# Mutations at the interface of a nanobody with a bacterial DNA polymerase beta domain-containing protein

The target was a bacterial DNA polymerase beta domain-containing protein.

Target sequence: MNEFGLSNTVMTKLETVFRRHPEVESVQIYGSRAMGSYREGSDIDLVLKGDISIHQLSDIIDEIDELLLPYMFDISVYDHIENTGLLEHIHRVGKQFLPTEHTSSISANH

Starting nanobody, numbered sequentially and not by an antibody scheme: DVQLVESGGGLVQPGGSLRLSCAASESTFSRYPMAWYRQGPGEQRELVAVITSNDITHYADSVKGRFTISRDNAKNMVYLLMSNLRPEDTAVYYCNRLRGEPWGQGTQVTVSS

Predicted starting complex, target first:
Amino acid sequence: MNEFGLSNTVMTKLETVFRRHPEVESVQIYGSRAMGSYREGSDIDLVLKGDISIHQLSDIIDEIDELLLPYMFDISVYDHIENTGLLEHIHRVGKQFLPTEHTSSISANH
Amino acid sequence: DVQLVESGGGLVQPGGSLRLSCAASESTFSRYPMAWYRQGPGEQRELVAVITSNDITHYADSVKGRFTISRDNAKNMVYLLMSNLRPEDTAVYYCNRLRGEPWGQGTQVTVSS
């Protein structure tokens, strides 16, 4: 179990989906699982960063649903979120969900 | 055994407004992302708007700022408020869960002066 209460098997399945979608530059988790206040039935709240169309979002959601995981996912594109309360929450508590996209990225030196 | 009944379409002038409704027969529909699609004559069905189970909304670029998707989970209803309608919005509009089947009959929206 990782810090979000998700097994390595679950994380590997999710990584496989996102690896098929290079338009997704990074994935952040927010909500109770990012804050460590989750329960077993807590939703998995993900926000995707990148130039991601509504069609690409639709494909990603469908592919995750096809994994048949016992979790409710709420998946959104960061650049499409207009709710300022949600954006402030993501800024405050959001954490990197998939570590592999950081190997060659801009890095924390910015 | 999911049935989807779209309504609220009609003939409207450019710049006008319409509110489309979608009644879903399955009470668990509230647990899924819901979407509106549209299909013009001889065209493929295109995704227009999505509302997540947590009510976060996403729109195709062609309708952003003019269309608003919403849902009422207590009534198993999804809505599309369309404002500032243009002739290119003319299509049959369908609701469904994202990438779901089967499709309803749709509701025709015609924007013409």

All structures and effects described here were computed, not measured, and real binding may differ.

## Contacts with the target helix and neighbouring residues

The first mutant combined P to I at position 33 (CDR1), H to V at position 58 (CDR2) and L to W at position 98 (CDR3), and its predicted engagement with the target faded sharply. Originally, binder H58 lay against target I54, L57, S76, V77 and H80 and hydrogen-bonded to the V77 backbone, while binder L98 rested on target S58 and I61. The mutant could not be placed reliably, and no single mutation could be blamed. The starting design remained the current lead.

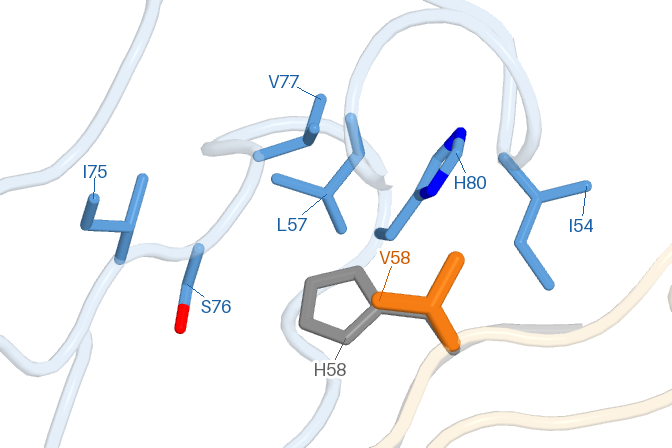
H to V at position 58, overlaid on the earlier pose near target I54, V77 and H80, with the old side chain gray, the new one orange and target residues blue. These views use one predicted model apiece and draw its polar contacts as dashes; only those that persist from model to model count as bonds in the text.

With R to G at position 99 in CDR3, the modelled interaction was essentially undisturbed. Arginine had formed a salt bridge with target D62, which glycine only grazed, so that ion pair apparently contributed little. The mutation was not carried forward.

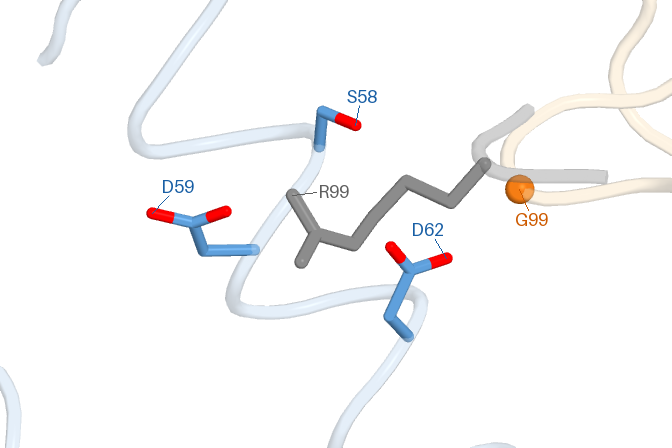
R to G at position 99, beside target S58, D59 and D62.

P to K at position 33 was a large loss for predicted binding. Proline had made only marginal contact with target I61, and the lysine mutant had no dependable pose. A long, charged side chain may fit poorly near that isoleucine, or CDR1 may need the rigidity of proline.

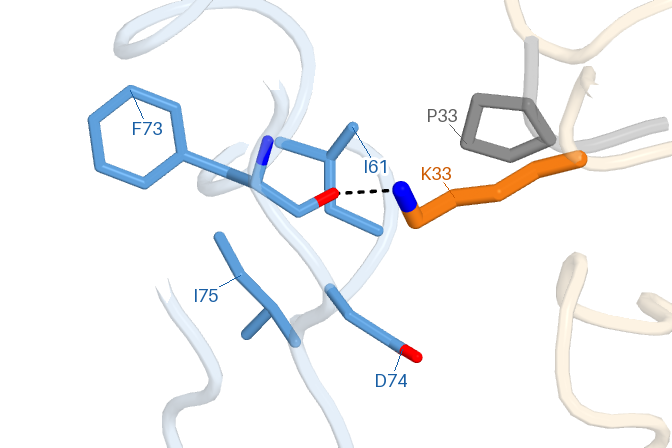
P to K at position 33, with target I61, F73, D74 and I75.

Given I to Y at position 56 in CDR2, the mutant was expected to fall far short of the current lead. Isoleucine had sat against target S76 and L86. Tyrosine yielded no reliable complex, so a poor fit of its ring or hydroxyl could only be suspected.

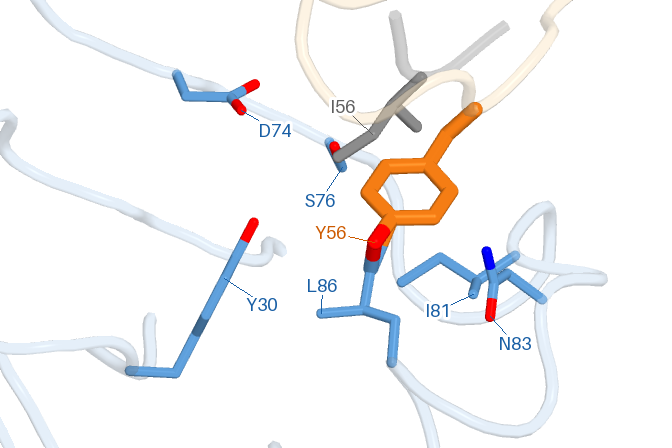
I to Y at position 56, near target S76, I81 and L86.

Following Y to K at position 32 (CDR1), V to T at position 50 (CDR2) and L to N at position 98, the target was predicted to be bound less well than by the current lead. Binder K32 just reached target M72, T50 lost valine's contact with target I54, and N98 kept target I61 but not S58. Contacts with target D74 shifted from binder N54 to T52 and S53. Making two nonpolar contact residues polar plausibly hurt, although the effects were not separated.

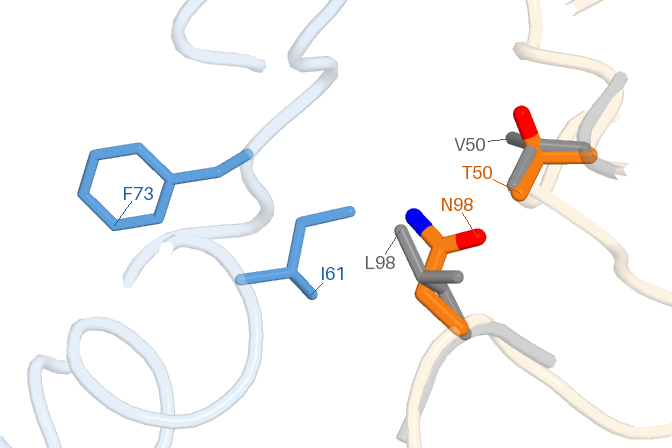
L to N at position 98 and V to T at position 50, near target I61 and F73, with the old binder overlaid on the new pose.

With L to P at position 98 alone, predicted engagement weakened. Leucine had covered S58 and I61 on the target helix, whereas proline scarcely reached I61. Binder H58 also lost its hydrogen bond to the target V77 backbone, suggesting that the shorter, constrained residue unsettled more than its own site.

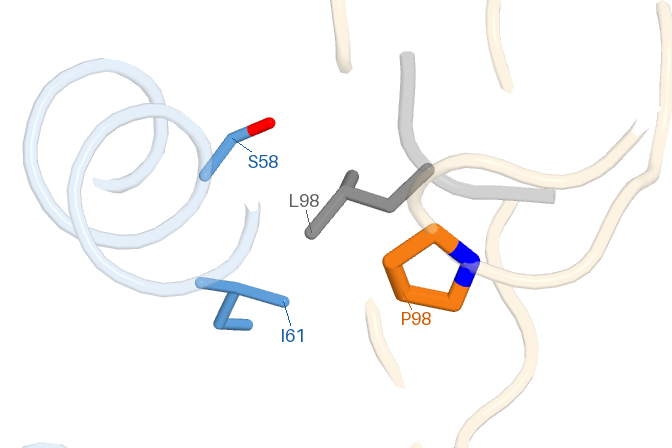
L to P at position 98, facing target S58 and I61.

Y to M at position 32 left the computed interaction about as it was. Neither side chain held a steady contact with the target, which probably explained the tolerance. Binder I56 gained a contact with target I81 to no evident benefit, and Y32 was retained in the lead.

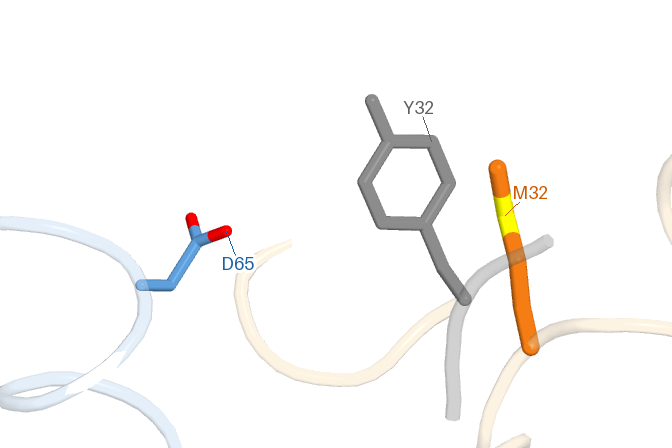
Y to M at position 32, with target D65.

## The aspartate patch and the surrounding CDR2 and CDR3 contacts

S to R at position 53 in CDR2 was a gain for predicted binding. Serine had no stable partner, whereas arginine formed a salt bridge with target D43 and lay against D74. Binder N54 also gained a hydrogen bond to target Y30, and binder I56 a contact with target I81. A long, positive side chain appeared well suited to the acidic patch of target D43, D45 and D74. This mutant became the current lead.

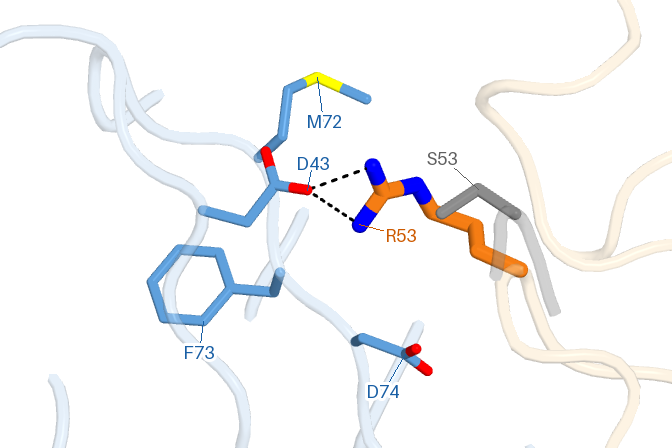
S to R at position 53, beside target D43, M72 and D74.

Given V to P at position 50, R back to S at position 53 and L to T at position 98, the mutant was expected to bind far more weakly than the current lead. It had no trustworthy pose. The mutations removed the arginine paired with target D43 and replaced nonpolar residues that had met target I54 and I61. Proline may also have distorted the binder backbone, but the share of each change was unknown.

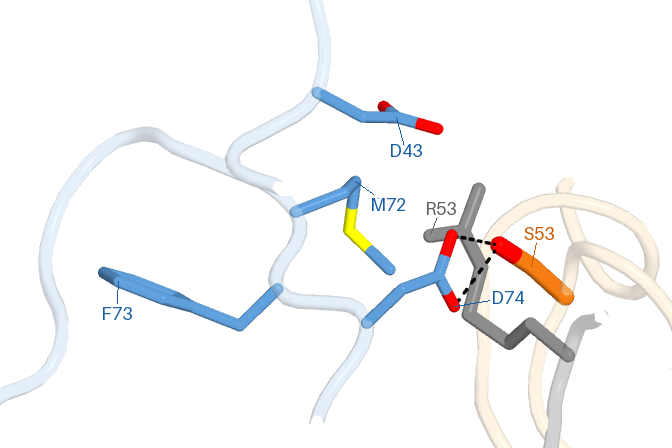
R to S at position 53, near target D43, M72 and D74.

Following T to L at position 57 (CDR2), L to Y at position 98 and R to H at position 99, the target was predicted to be bound much less well. Binder L57, like threonine, only brushed target H80, and Y98 kept target I61 but not S58. Binder R99 had hardly touched target D62 in this lead, whereas histidine hydrogen-bonded to it and also met I61 and D65. Binder N54 lost its bond to target Y30. These mixed changes did not explain so large a decline.

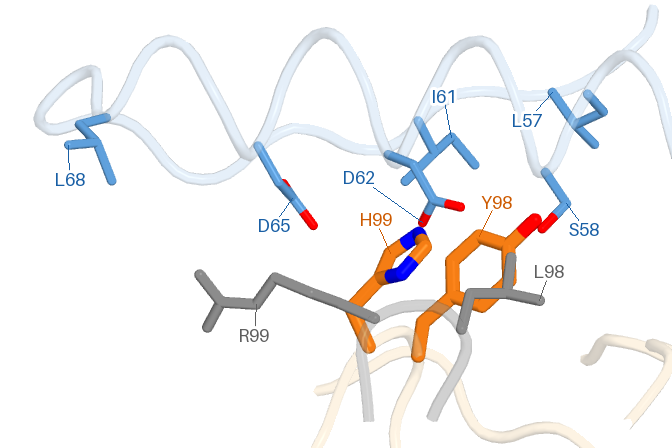
R to H at position 99 and L to Y at position 98, along target S58, I61, D62 and D65.

With N to W at position 54 in CDR2, predicted engagement fell steeply. Asparagine had hydrogen-bonded to target Y30 and D74, and tryptophan bonded to D45 and D74 and pressed against the latter. The contacts alone did not account for the loss. A bulky ring among aspartates may shield their charges from water without enough compensation.

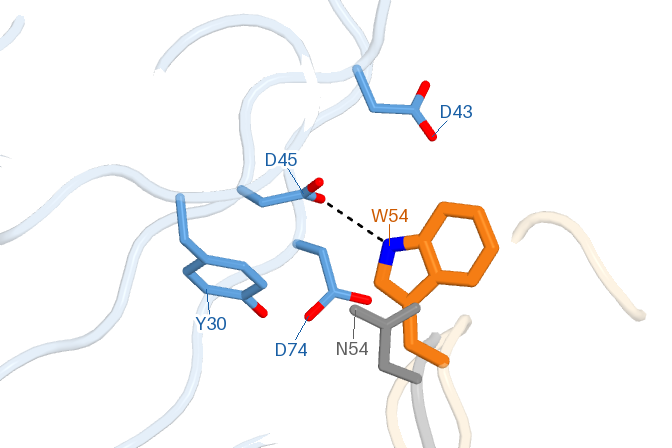
N to W at position 54, among target Y30, D43, D45 and D74.

Owing to H to W at position 58, the modelled interaction was severely undermined. Tryptophan kept target I54 and H80 but gave up histidine's contacts with L57, S76 and V77, and binder L98 parted from target I61. The larger ring probably could not settle where the target's helices and strand meet.

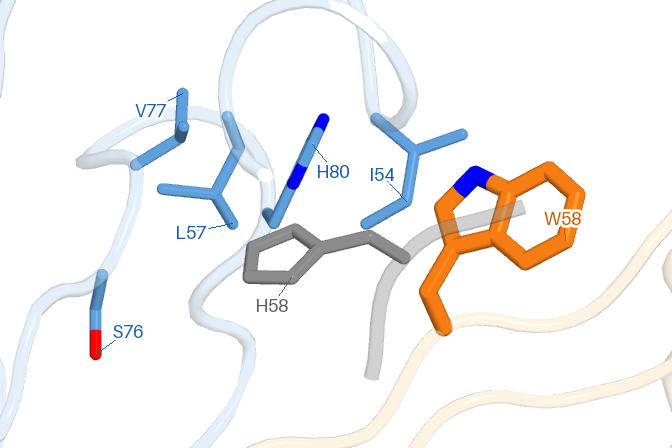
H to W at position 58, with target I54, L57, S76, V77 and H80.

R to K at position 99 counted as a gain for predicted binding. Where arginine had only grazed target D62, lysine lay against S58 and D62 and formed a salt bridge with D59. Since the charge was unchanged, the benefit probably came from its placement along this acidic helix. The mutant, carrying R53 and K99, became the current lead.

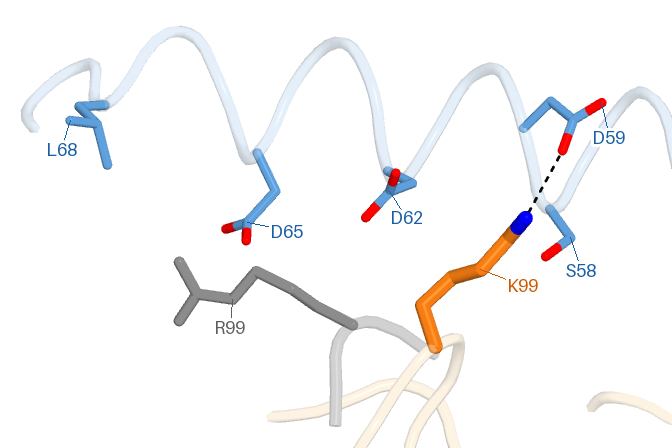
R to K at position 99, beside target S58, D59 and D62.

## CDR2 along the target strand and the region around L86

Given I to W at position 56, the mutant was expected to fall short of the current lead. Tryptophan kept target L86 and reached N83 but lost isoleucine's contacts with S76 and I81. Binder T52 and N54 gained hydrogen bonds to target D74, while R53 lost a salt bridge to it. On balance, the exchange appeared unfavourable.

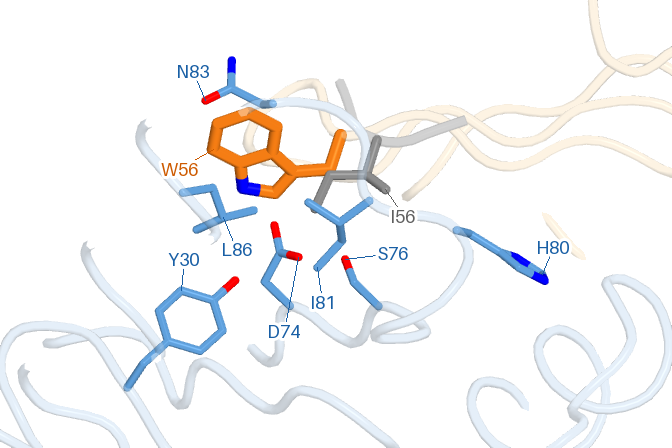
I to W at position 56, near target S76, I81, N83 and L86.

Following I to W at position 56 together with T to P at position 57 and L to I at position 98, the target was predicted to be bound better than by the current lead. Binder W56 again met target N83 and L86, with a similar rearrangement around D74. Binder P57 only skimmed target H80, as threonine had, and I98 kept target S58 and I61, so the contacts did not explain the improvement. Because tryptophan alone had been unfavourable, one or both accompanying mutations evidently mattered, perhaps by stiffening CDR2 or refining the fit on the helix. All three were carried into the new lead.

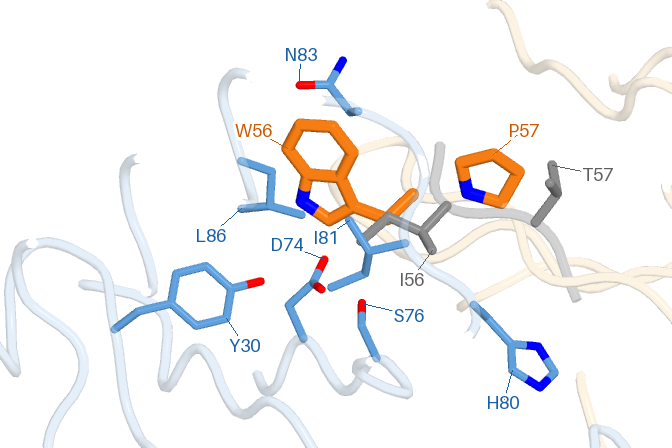
I to W at position 56 and T to P at position 57, with target H80, N83 and L86.

With V to A at position 50, R to Q at position 53 and P to A at position 57, predicted engagement dropped greatly, and the binder adopted a different pose. Binder A50 still touched target I54, but A57 had no steady partner. Glutamine hydrogen-bonded to the target I75 backbone in place of arginine's contacts with D43 and M72. The lost positive charge may have contributed, although it was not tested alone.

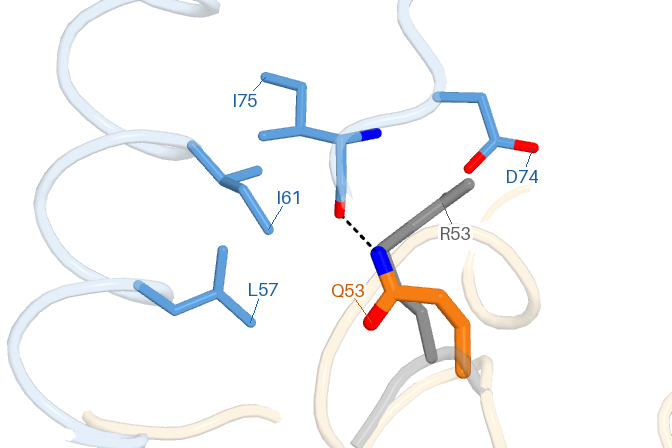
R to Q at position 53, near target D74 and I75, with the old binder overlaid on the new pose.

Owing to T to N at position 52 in CDR2, the computed interaction was weakened. This position's hydrogen bond moved from target D74 to S76. Binder N54 lost its packing and backbone hydrogen bond with target D74, and binder P33 lost contact with target I61. A regained salt bridge between binder R53 and target D74 apparently did not compensate.

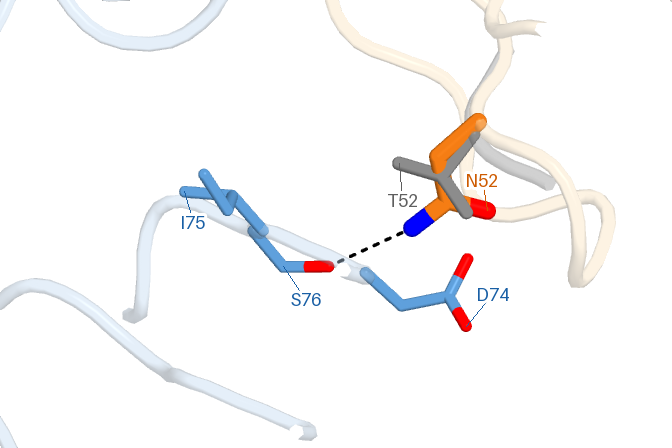
T to N at position 52, facing target D74, I75 and S76.

T to K at position 52 was a large loss for predicted binding. Threonine had hydrogen-bonded to target D74, and the lysine mutant could not be positioned with confidence despite its complementary charge. Together with the asparagine result, this suggested a site that depends on threonine's compact shape and bonding geometry.

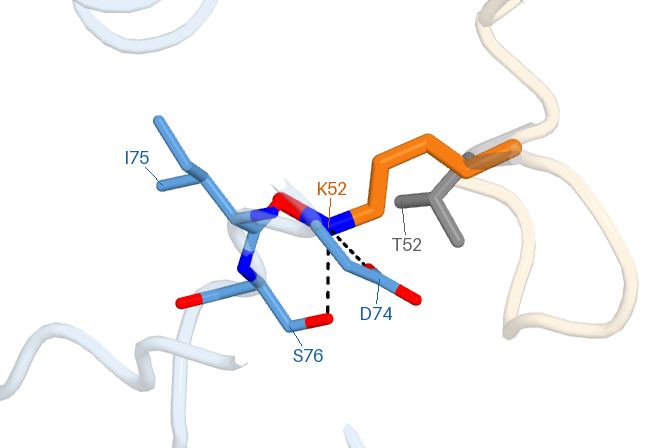
T to K at position 52, facing target D74, I75 and S76.

## The interface as a whole

The best design carried R53, W56, P57, I98 and K99. Its interface was modelled with confidence, and its predicted binding was far better than that of the starting nanobody.

Final sequence: DVQLVESGGGLVQPGGSLRLSCAASESTFSRYPMAWYRQGPGEQRELVAVITRNDWPHYADSVKGRFTISRDNAKNMVYLLMSNLRPEDTAVYYCNRIKGEPWGQGTQVTVSS

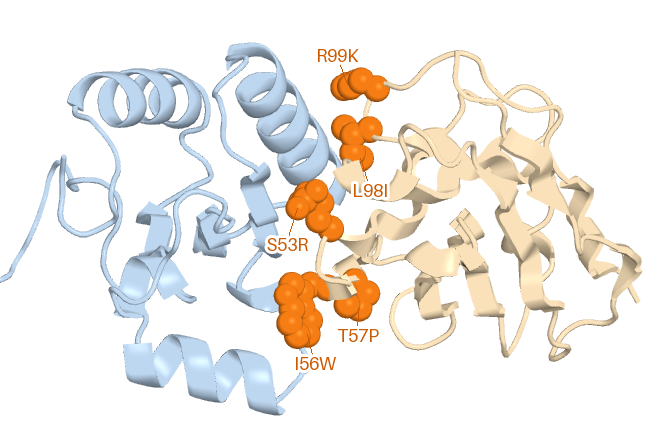
The final complex, with the target pale blue, the binder pale orange and the side chains that differ from the start as orange spheres.

The predictions favoured a binder that met the target's D43, D45 and D74 patch with arginine at position 53, flanked by the compact hydrogen-bonding residues T52 and N54. Along the target helix, they favoured nonpolar residues: framework L47 and CDR2 V50 against target I54, and P33 and an isoleucine or leucine at position 98 against target I61. Lysine at position 99 supplied a partner for target D59, while histidine at position 58 spanned the target's helices and strand and bonded to the V77 backbone. Tryptophan at position 56, against target N83 and L86, was favoured only in the mutant that also carried P57 and I98.

The predictions argued against tryptophan at positions 54 and 58, tyrosine at 56, lysine at 33 and 52, asparagine at 52 and proline at 98. Although this target surface is acidic, positive charge was favoured only where it reached an aspartate within the existing pose.